Substitutions in a minibinder against a DUF5615 domain-containing protein

Target, a DUF5615 domain-containing protein from Candidatus Levybacteria: MPRKFHKHKLLLDEGLYPKNVLRRTNNRHNVKHIKHDLNKGGIKDEEVYEIARKQKRIIITYNNDDFRKLAKKSEDTGVIGIAQGITPEELDKRLNSLLSKSSGKSFYGKYTPLSHNG

Starting minibinder, 68 residues: NMEDIDDIVIDIIEAGFESMSEEAKAILRRIKNISDDLDNNADNMSDAQKDALAQRMERLLAEFRRAQ

Structure prediction before any mutation:
Amino acid sequence: MPRKFHKHKLLLDEGLYPKNVLRRTNNRHNVKHIKHDLNKGGIKDEEVYEIARKQKRIIITYNNDDFRKLAKKSEDTGVIGIAQGITPEELDKRLNSLLSKSSGKSFYGKYTPLSHNG
Amino acid sequence: NMEDIDDIVIDIIEAGFESMSEEAKAILRRIKNISDDLDNNADNMSDAQKDALAQRMERLLAEFRRAQ
Repeated sequence: MPRKFHKHKLLLDEGLYPKNVLRRTNNRHNVKHIKHDLNKGGIKDEEVYEIARKQKRIIITYNNDDFRKLAKKSEDTGVIGIAQGITPEELDKRLNSLLSKSSGKSFYGKYTPLSHNG
Repeated sequence: NMEDIDDIVIDIIEAGFESMSEEAKAILRRIKNISDDLDNNADNMSDAQKDALAQRMERLLAEFRRAQ
């Protein structure tokens, strides 16, 4: 029987808020933070990407050119890019909305910008 | 089964997680943590280990329902 919700595996990049601040998202999805949960602060974007690929987690990160280039390298992970300065409450609402609309693999192999309408 | 338990928990959260008692919220967090551990470690777990975690989740769901 198909699931009502799409439960995603997510990896929050170092600059993002801890998962407990994103209550809606953390209640519904399998969330890890690269620094606070995996104890891997200060590593390069390529290393974050490889961890996400191995664990099949979608990376949540601020918009930057490195992750835009990396996002197409593997079908076992993907990247959701967010704007600088988004508040924790706004991020939580919009991320939860985006994730509830799509299956996990729909984000893999590409860079998806988080929209304000989403 | 595990898919059914996840669906039940998500339905409960959508119906009103914020209005629940702190005891009820804590039980749901424990169920979610077990489900996440299963997702993270399933490739390295035996069928018996998976079954034990599923039974623990079912007992917690029953505890949640009694606490309502």

The site on the target is rich in positive charge. It includes a loop carrying Arg3, Lys4, Phe5 and Lys7, a helix carrying Arg23, Asn26, Asn27 and Arg28, and the nearby Lys9, His29, Asn30 and Arg57. The binder meets it with its first two helices and the loop between them. All structures and binding effects described here are predicted by computation and have not been measured.

Predicted affinity following D36H turns out lower than that of the starting design. Asp36, on the binder's second helix, forms a salt bridge with target Lys7 and rests against target Asn30, to which it also makes a backbone hydrogen bond. Histidine replaces the negative charge with a larger, mostly neutral ring, which probably suits the lysine less well. The variant cannot be placed reliably on the target.

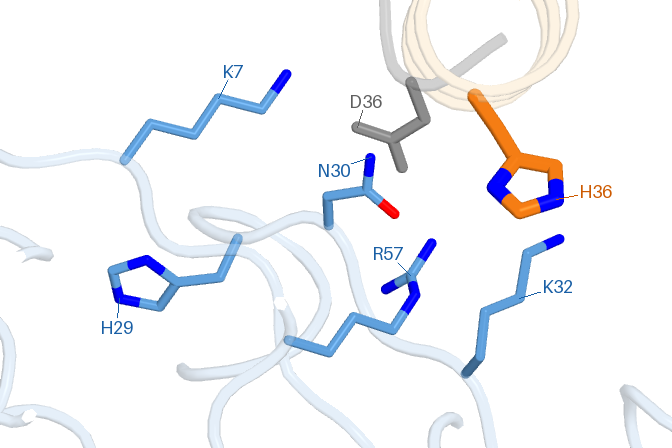
D36H laid onto the earlier design's pose near target Lys7 and Asn30, with the old side chain in gray, the new one in orange and target residues in blue. Here and below, any dashes link polar atoms that lie close in one sampled model; some don't hold up in repeat predictions, and the text doesn't count them.

For E18D, the computed binding verdict is neutral. Glu18, in the binder's loop, pairs with target Arg23, and the shorter aspartate keeps that salt bridge, so either acid seems to serve. A salt bridge also appears between binder Asp7 and target Lys4, without clear benefit. The starting design stays in place.

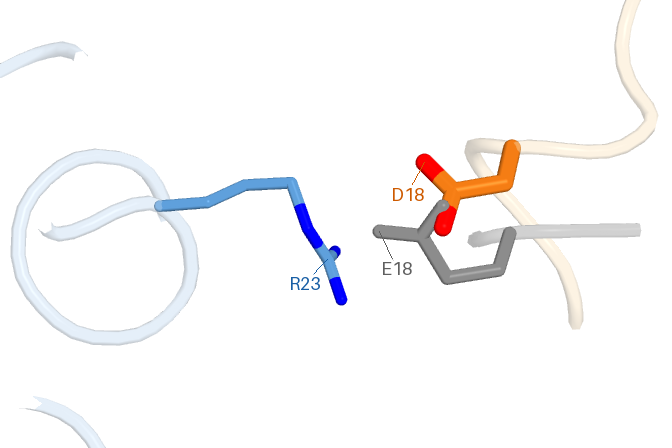
E18D beside target Arg23.

Under D7E, the modelled affinity hardly moves. Asp7, on the binder's first helix, only grazes target Arg3 and Lys4, and glutamate finds no lasting partner despite its longer reach. The substitution is not kept.

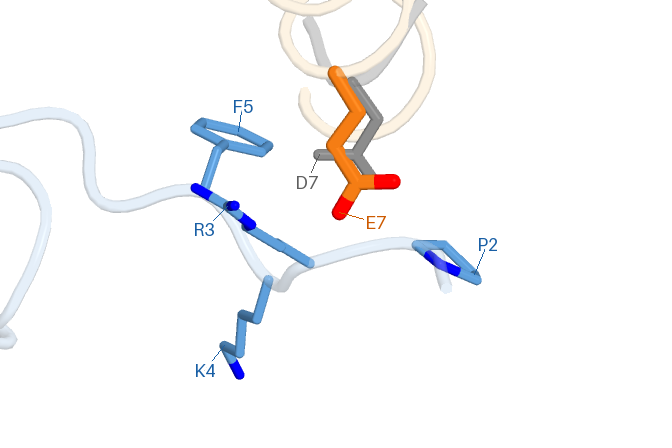
D7E with target Pro2, Arg3, Lys4 and Phe5.

The D36E variant's engagement with the target is predicted to fade. Glutamate retains the charge that binder Asp36 offers to target Lys7, yet no dependable bound arrangement emerges. Charge alone therefore seems insufficient, and the short reach of aspartate may be what fits between target Lys7 and Asn30.

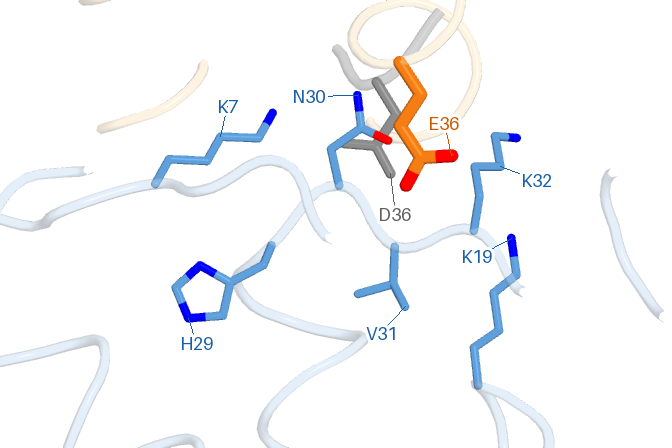
D36E among target residues including Lys7, His29 and Asn30.

Consider D6E/D36T. Relative to the starting design, the expected affinity is lowered. Binder Asp6 only brushes target Lys7 beforehand, whereas Asp36 forms a salt bridge with it that neutral, branched threonine cannot make. The variant's position on the target is uncertain. Losing Asp36 is a plausible cause, given the earlier results there, but the two substitutions are not tested separately.

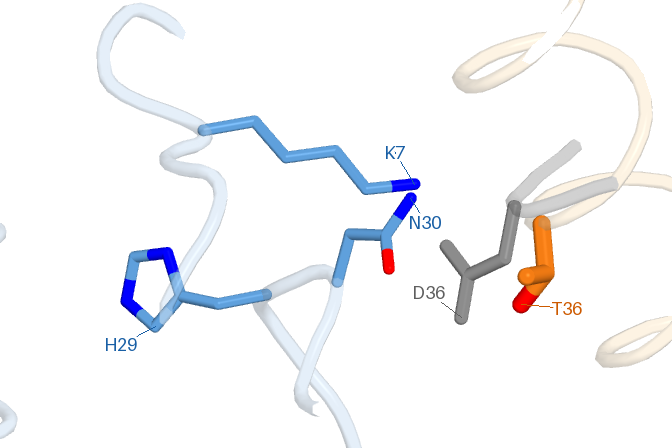
D36T with target Lys7, His29 and Asn30.

The K32Y variant is assessed next, and its predicted binding is weaker than that of the starting design. Binder Lys32, on the second helix, lies along target Asn27 and hydrogen bonds to the backbone of target Asn26 and His29. A flexible chain ending in an amino group can serve several backbone carbonyls at once, which a rigid tyrosine ring probably cannot. The variant yields no trustworthy complex in which to check this.

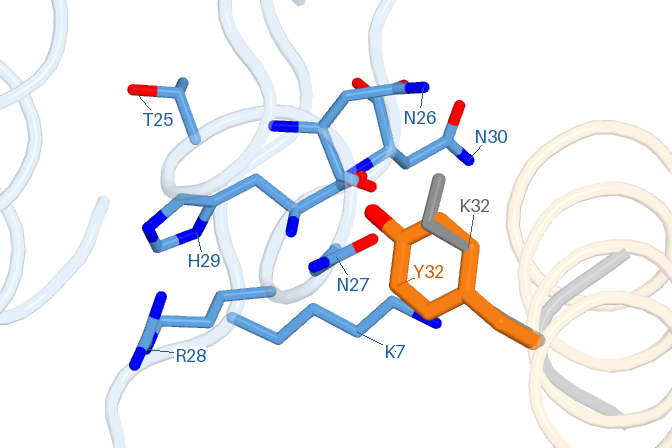
K32Y laid onto the earlier design's pose, near target Asn26, Asn27 and His29.

Computed affinity following I13M turns out higher, making this the best design so far. Both isoleucine and methionine at this first-helix position lie against target Asn27, though the unbranched methionine may settle there more easily. Elsewhere, binder Asp6 gains a salt bridge with target Lys7 as binder Asp39 loses one. Binder Asp7 gains a salt bridge with target Arg3 and a hydrogen bond to the backbone of target Lys4. The benefit may thus come from a better-seated first helix.

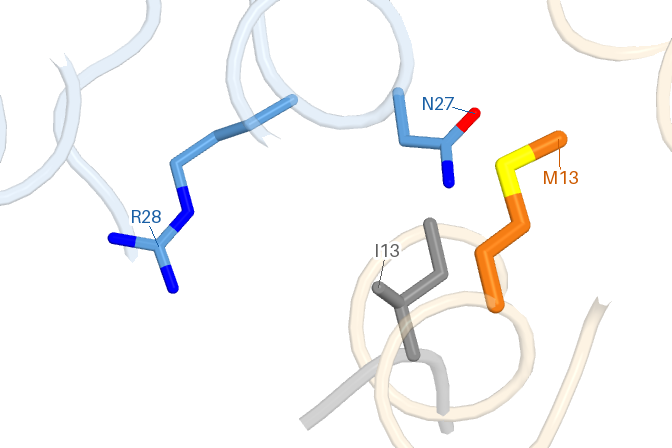
I13M beside target Asn27 and Arg28.

For D11F, added to the I13M design, the predicted verdict is unfavorable. Asp11, on the binder's first helix, touches target Lys4 and Phe5 and forms a salt bridge with the lysine. Phenylalanine keeps only the contact with Phe5. Aromatic rings often pair well, but this spot may be a poor fit for so much bulk.

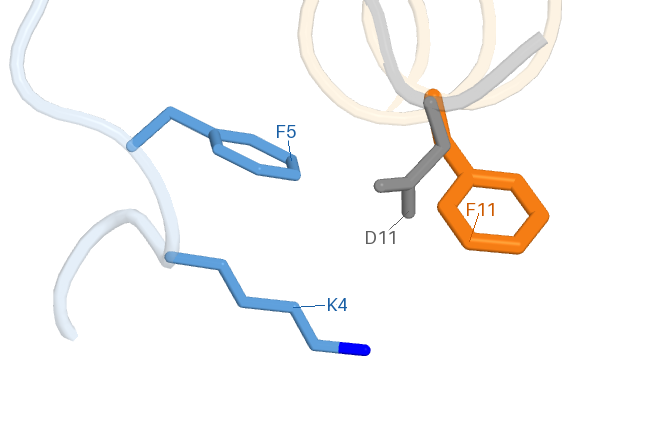
D11F with target Lys4 and Phe5.

Under D11G, the expected affinity moves upward from that of the I13M design, and the substitution is carried forward. Glycine also gives up the salt bridge with target Lys4 and scarcely reaches target Phe5, while binder Asp7 now nestles against target Arg3. That lost bridge is evidently dispensable. Together, the two variants at position 11 suggest that leaving room helps the target's loop settle against the helix.

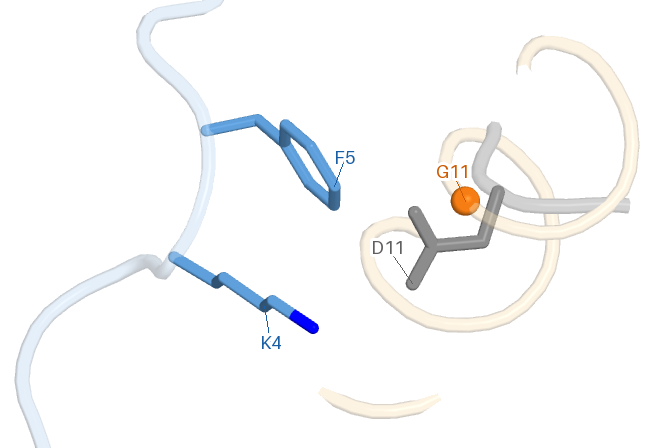
D11G with target Lys4 and Phe5.

The D6P variant's engagement is predicted to fade sharply compared with the best design so far. By now, binder Asp6 lies against target Arg3 and Lys7 and forms salt bridges with both, while proline holds neither. Binder Glu3 also loses contact with target Arg3, and binder Asp7 loses its bonds to target Arg3 and the Lys4 backbone. Proline removes the charge and may distort the helix too, which would explain the losses among its neighbors.

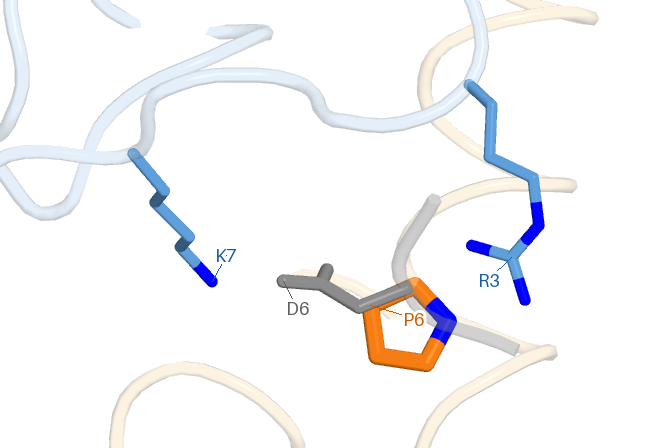
D6P with target Arg3 and Lys7.

Consider E14F. Relative to the best design so far, the modelled affinity is greatly lowered. Glu14, on the binder's first helix, forms a salt bridge with target Arg28. Phenylalanine instead leans on target Phe5 and Arg28. Binder Ile10 picks up target Lys7, but binder Glu3, Asp6 and Asp7 each lose an interaction with target Arg3. The added nonpolar contact apparently cannot make up for the missing charge pair and the looser hold on Arg3.

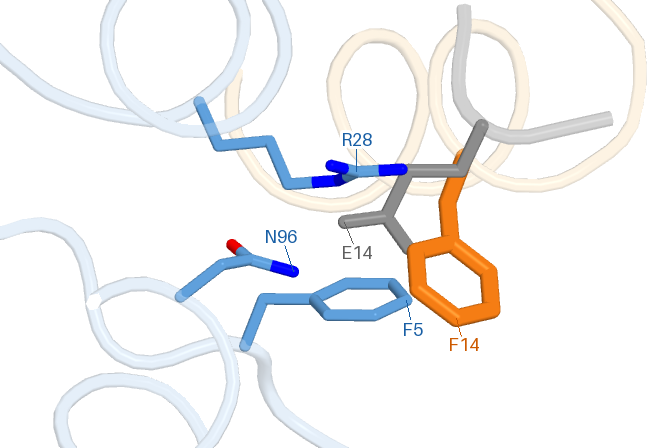
E14F with target Phe5, Arg28 and Asn96.

The M2W variant is assessed next, and its predicted binding is far stronger than that of the best design so far, which it replaces. Met2, at the start of the binder's first helix, has no consistent target contact, and tryptophan only skims target Arg3. On the second helix, Asp36 regains a backbone hydrogen bond to target Asn30, and Asp39 comes against target Lys9. An indole ring can pair favorably with arginine, but these modest contacts do not explain so large a gain.

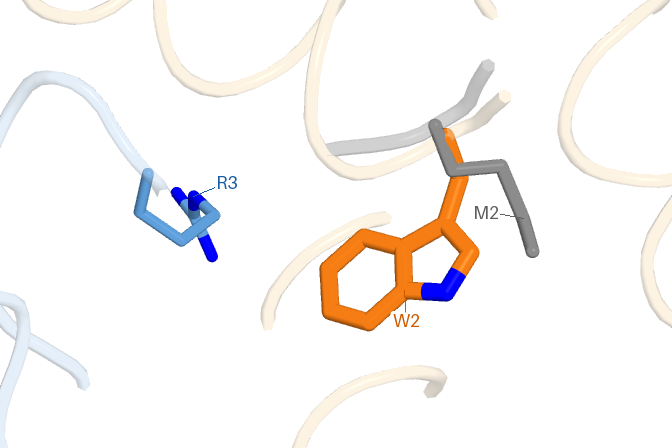
M2W beside target Arg3.

Predicted affinity following F17Y/N40D turns out higher, and both substitutions are kept. In the binder's loop, Phe17 lightly touches target Asn27, and tyrosine is similarly peripheral to target Arg23 and Asn27. On the second helix, Asn40 hydrogen bonds to target Asn30 and Arg57. Aspartate keeps the first bond and turns the second into a salt bridge, while binder Asp39 trades its packing against target Lys9 for a backbone hydrogen bond. The new charge pair is chemically attractive, but neither substitution can be credited alone.

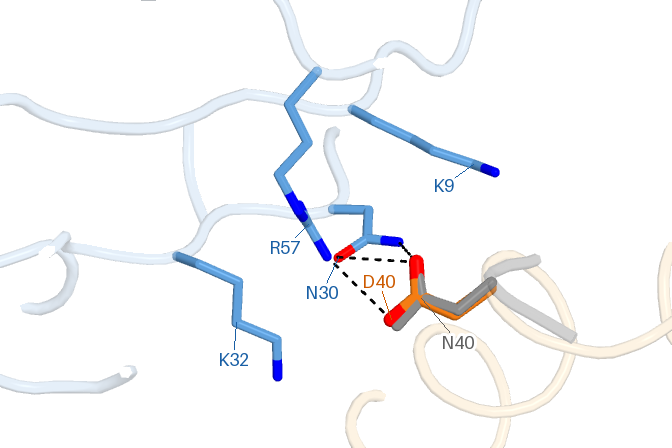
N40D with target Lys9, Asn30, Lys32 and Arg57.

For I10D/D39Y, the computed verdict is strongly unfavorable against the best design so far. Binder Ile10 supplies nonpolar contact with target Phe5 and Arg28, while binder Asp39 rests on target Lys7 and hydrogen bonds to target Lys9 and Asn30. The variant has no reliable placement. A charge beside the Phe5 ring could be costly, as could a bulky tyrosine in the polar network, and the two effects cannot be separated.

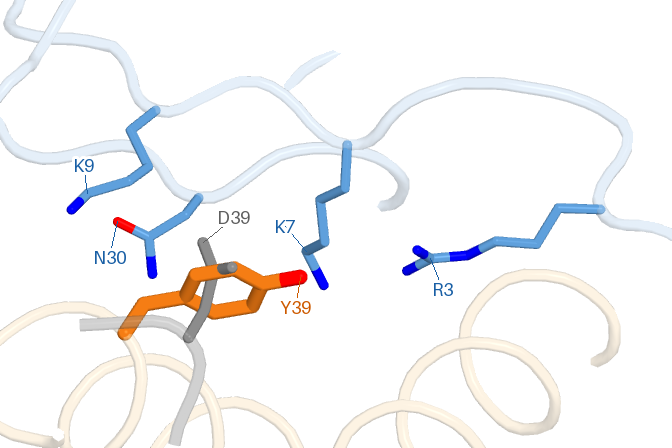
D39Y with target Arg3, Lys7, Lys9 and Asn30.

Under A26E/D36F, the expected affinity moves steeply downward. Binder position 26 makes no sustained target contact as either alanine or glutamate. Binder Phe36 sits against target His29 and Asn30 but lacks the aspartate's salt bridge with target Lys7. Although binder Asp39 takes up that lysine, binder Lys32 loses its hold on target Asn26, Asn27 and His29. Disruption by the ring is the likelier cause, though A26E is not ruled out.

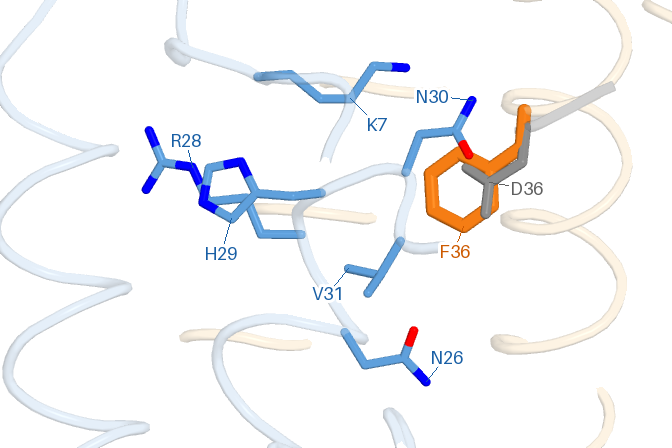
D36F among target residues including Lys7, Asn26, His29 and Asn30.

The Y17H/D40K variant is assessed here, and its predicted binding is far weaker than that of the best design so far. Binder Tyr17 makes only glancing contact with target Arg23 and Asn27, whereas binder Asp40 bonds to target Asn30 and pairs with target Arg57. Lysine would put a positive charge beside that arginine. Repulsion is a reasonable inference, but the bound geometry is unresolved and the histidine may contribute.

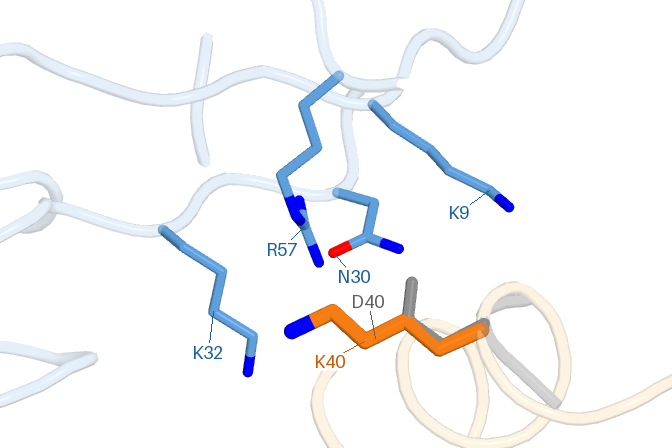
D40K laid onto the earlier design's pose, near target Lys9, Asn30, Lys32 and Arg57.

The best design overall carries M2W/D11G/I13M/F17Y/N40D. It has a confidently modelled interface and is predicted to bind far better than the starting design.

Final sequence: NWEDIDDIVIGIMEAGYESMSEEAKAILRRIKNISDDLDDNADNMSDAQKDALAQRMERLLAEFRRAQ

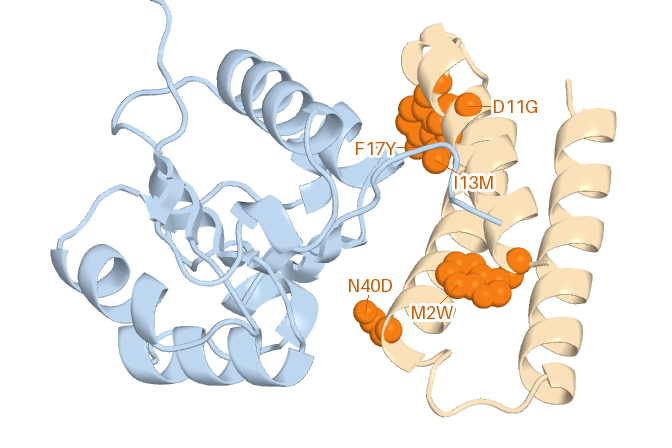
The whole final complex, with the target in pale blue, the binder in pale orange and the side chains that differ from the start as orange spheres.

The predictions favor a binder that meets this target's basic residues with well-placed acids. On the first helix, Asp6 and Asp7 hold the target loop from Arg3 to Lys7, and Glu14 pairs with target Arg28. Either acid at binder position 18 serves target Arg23. On the second helix, position 36 prefers aspartate, even over glutamate, next to target Lys7 and Asn30. Binder Ser35, Asp39 and Asp40 extend that polar network across target Lys7, Lys9, Asn30 and Arg57, and binder Lys32 is worth keeping for its bonds to the target backbone.

Around these charges, the favored binder places Ile10 against target Phe5 and Arg28 and Met13 against target Asn27, with glycine at position 11 and tryptophan at position 2. The predictions argue against phenylalanine at binder position 11 or 14, tyrosine at 32, proline at 6 and replacing Asp36. On the less direct evidence of paired substitutions, they also discourage an acid at 10, a large ring at 39 and a positive charge at 40.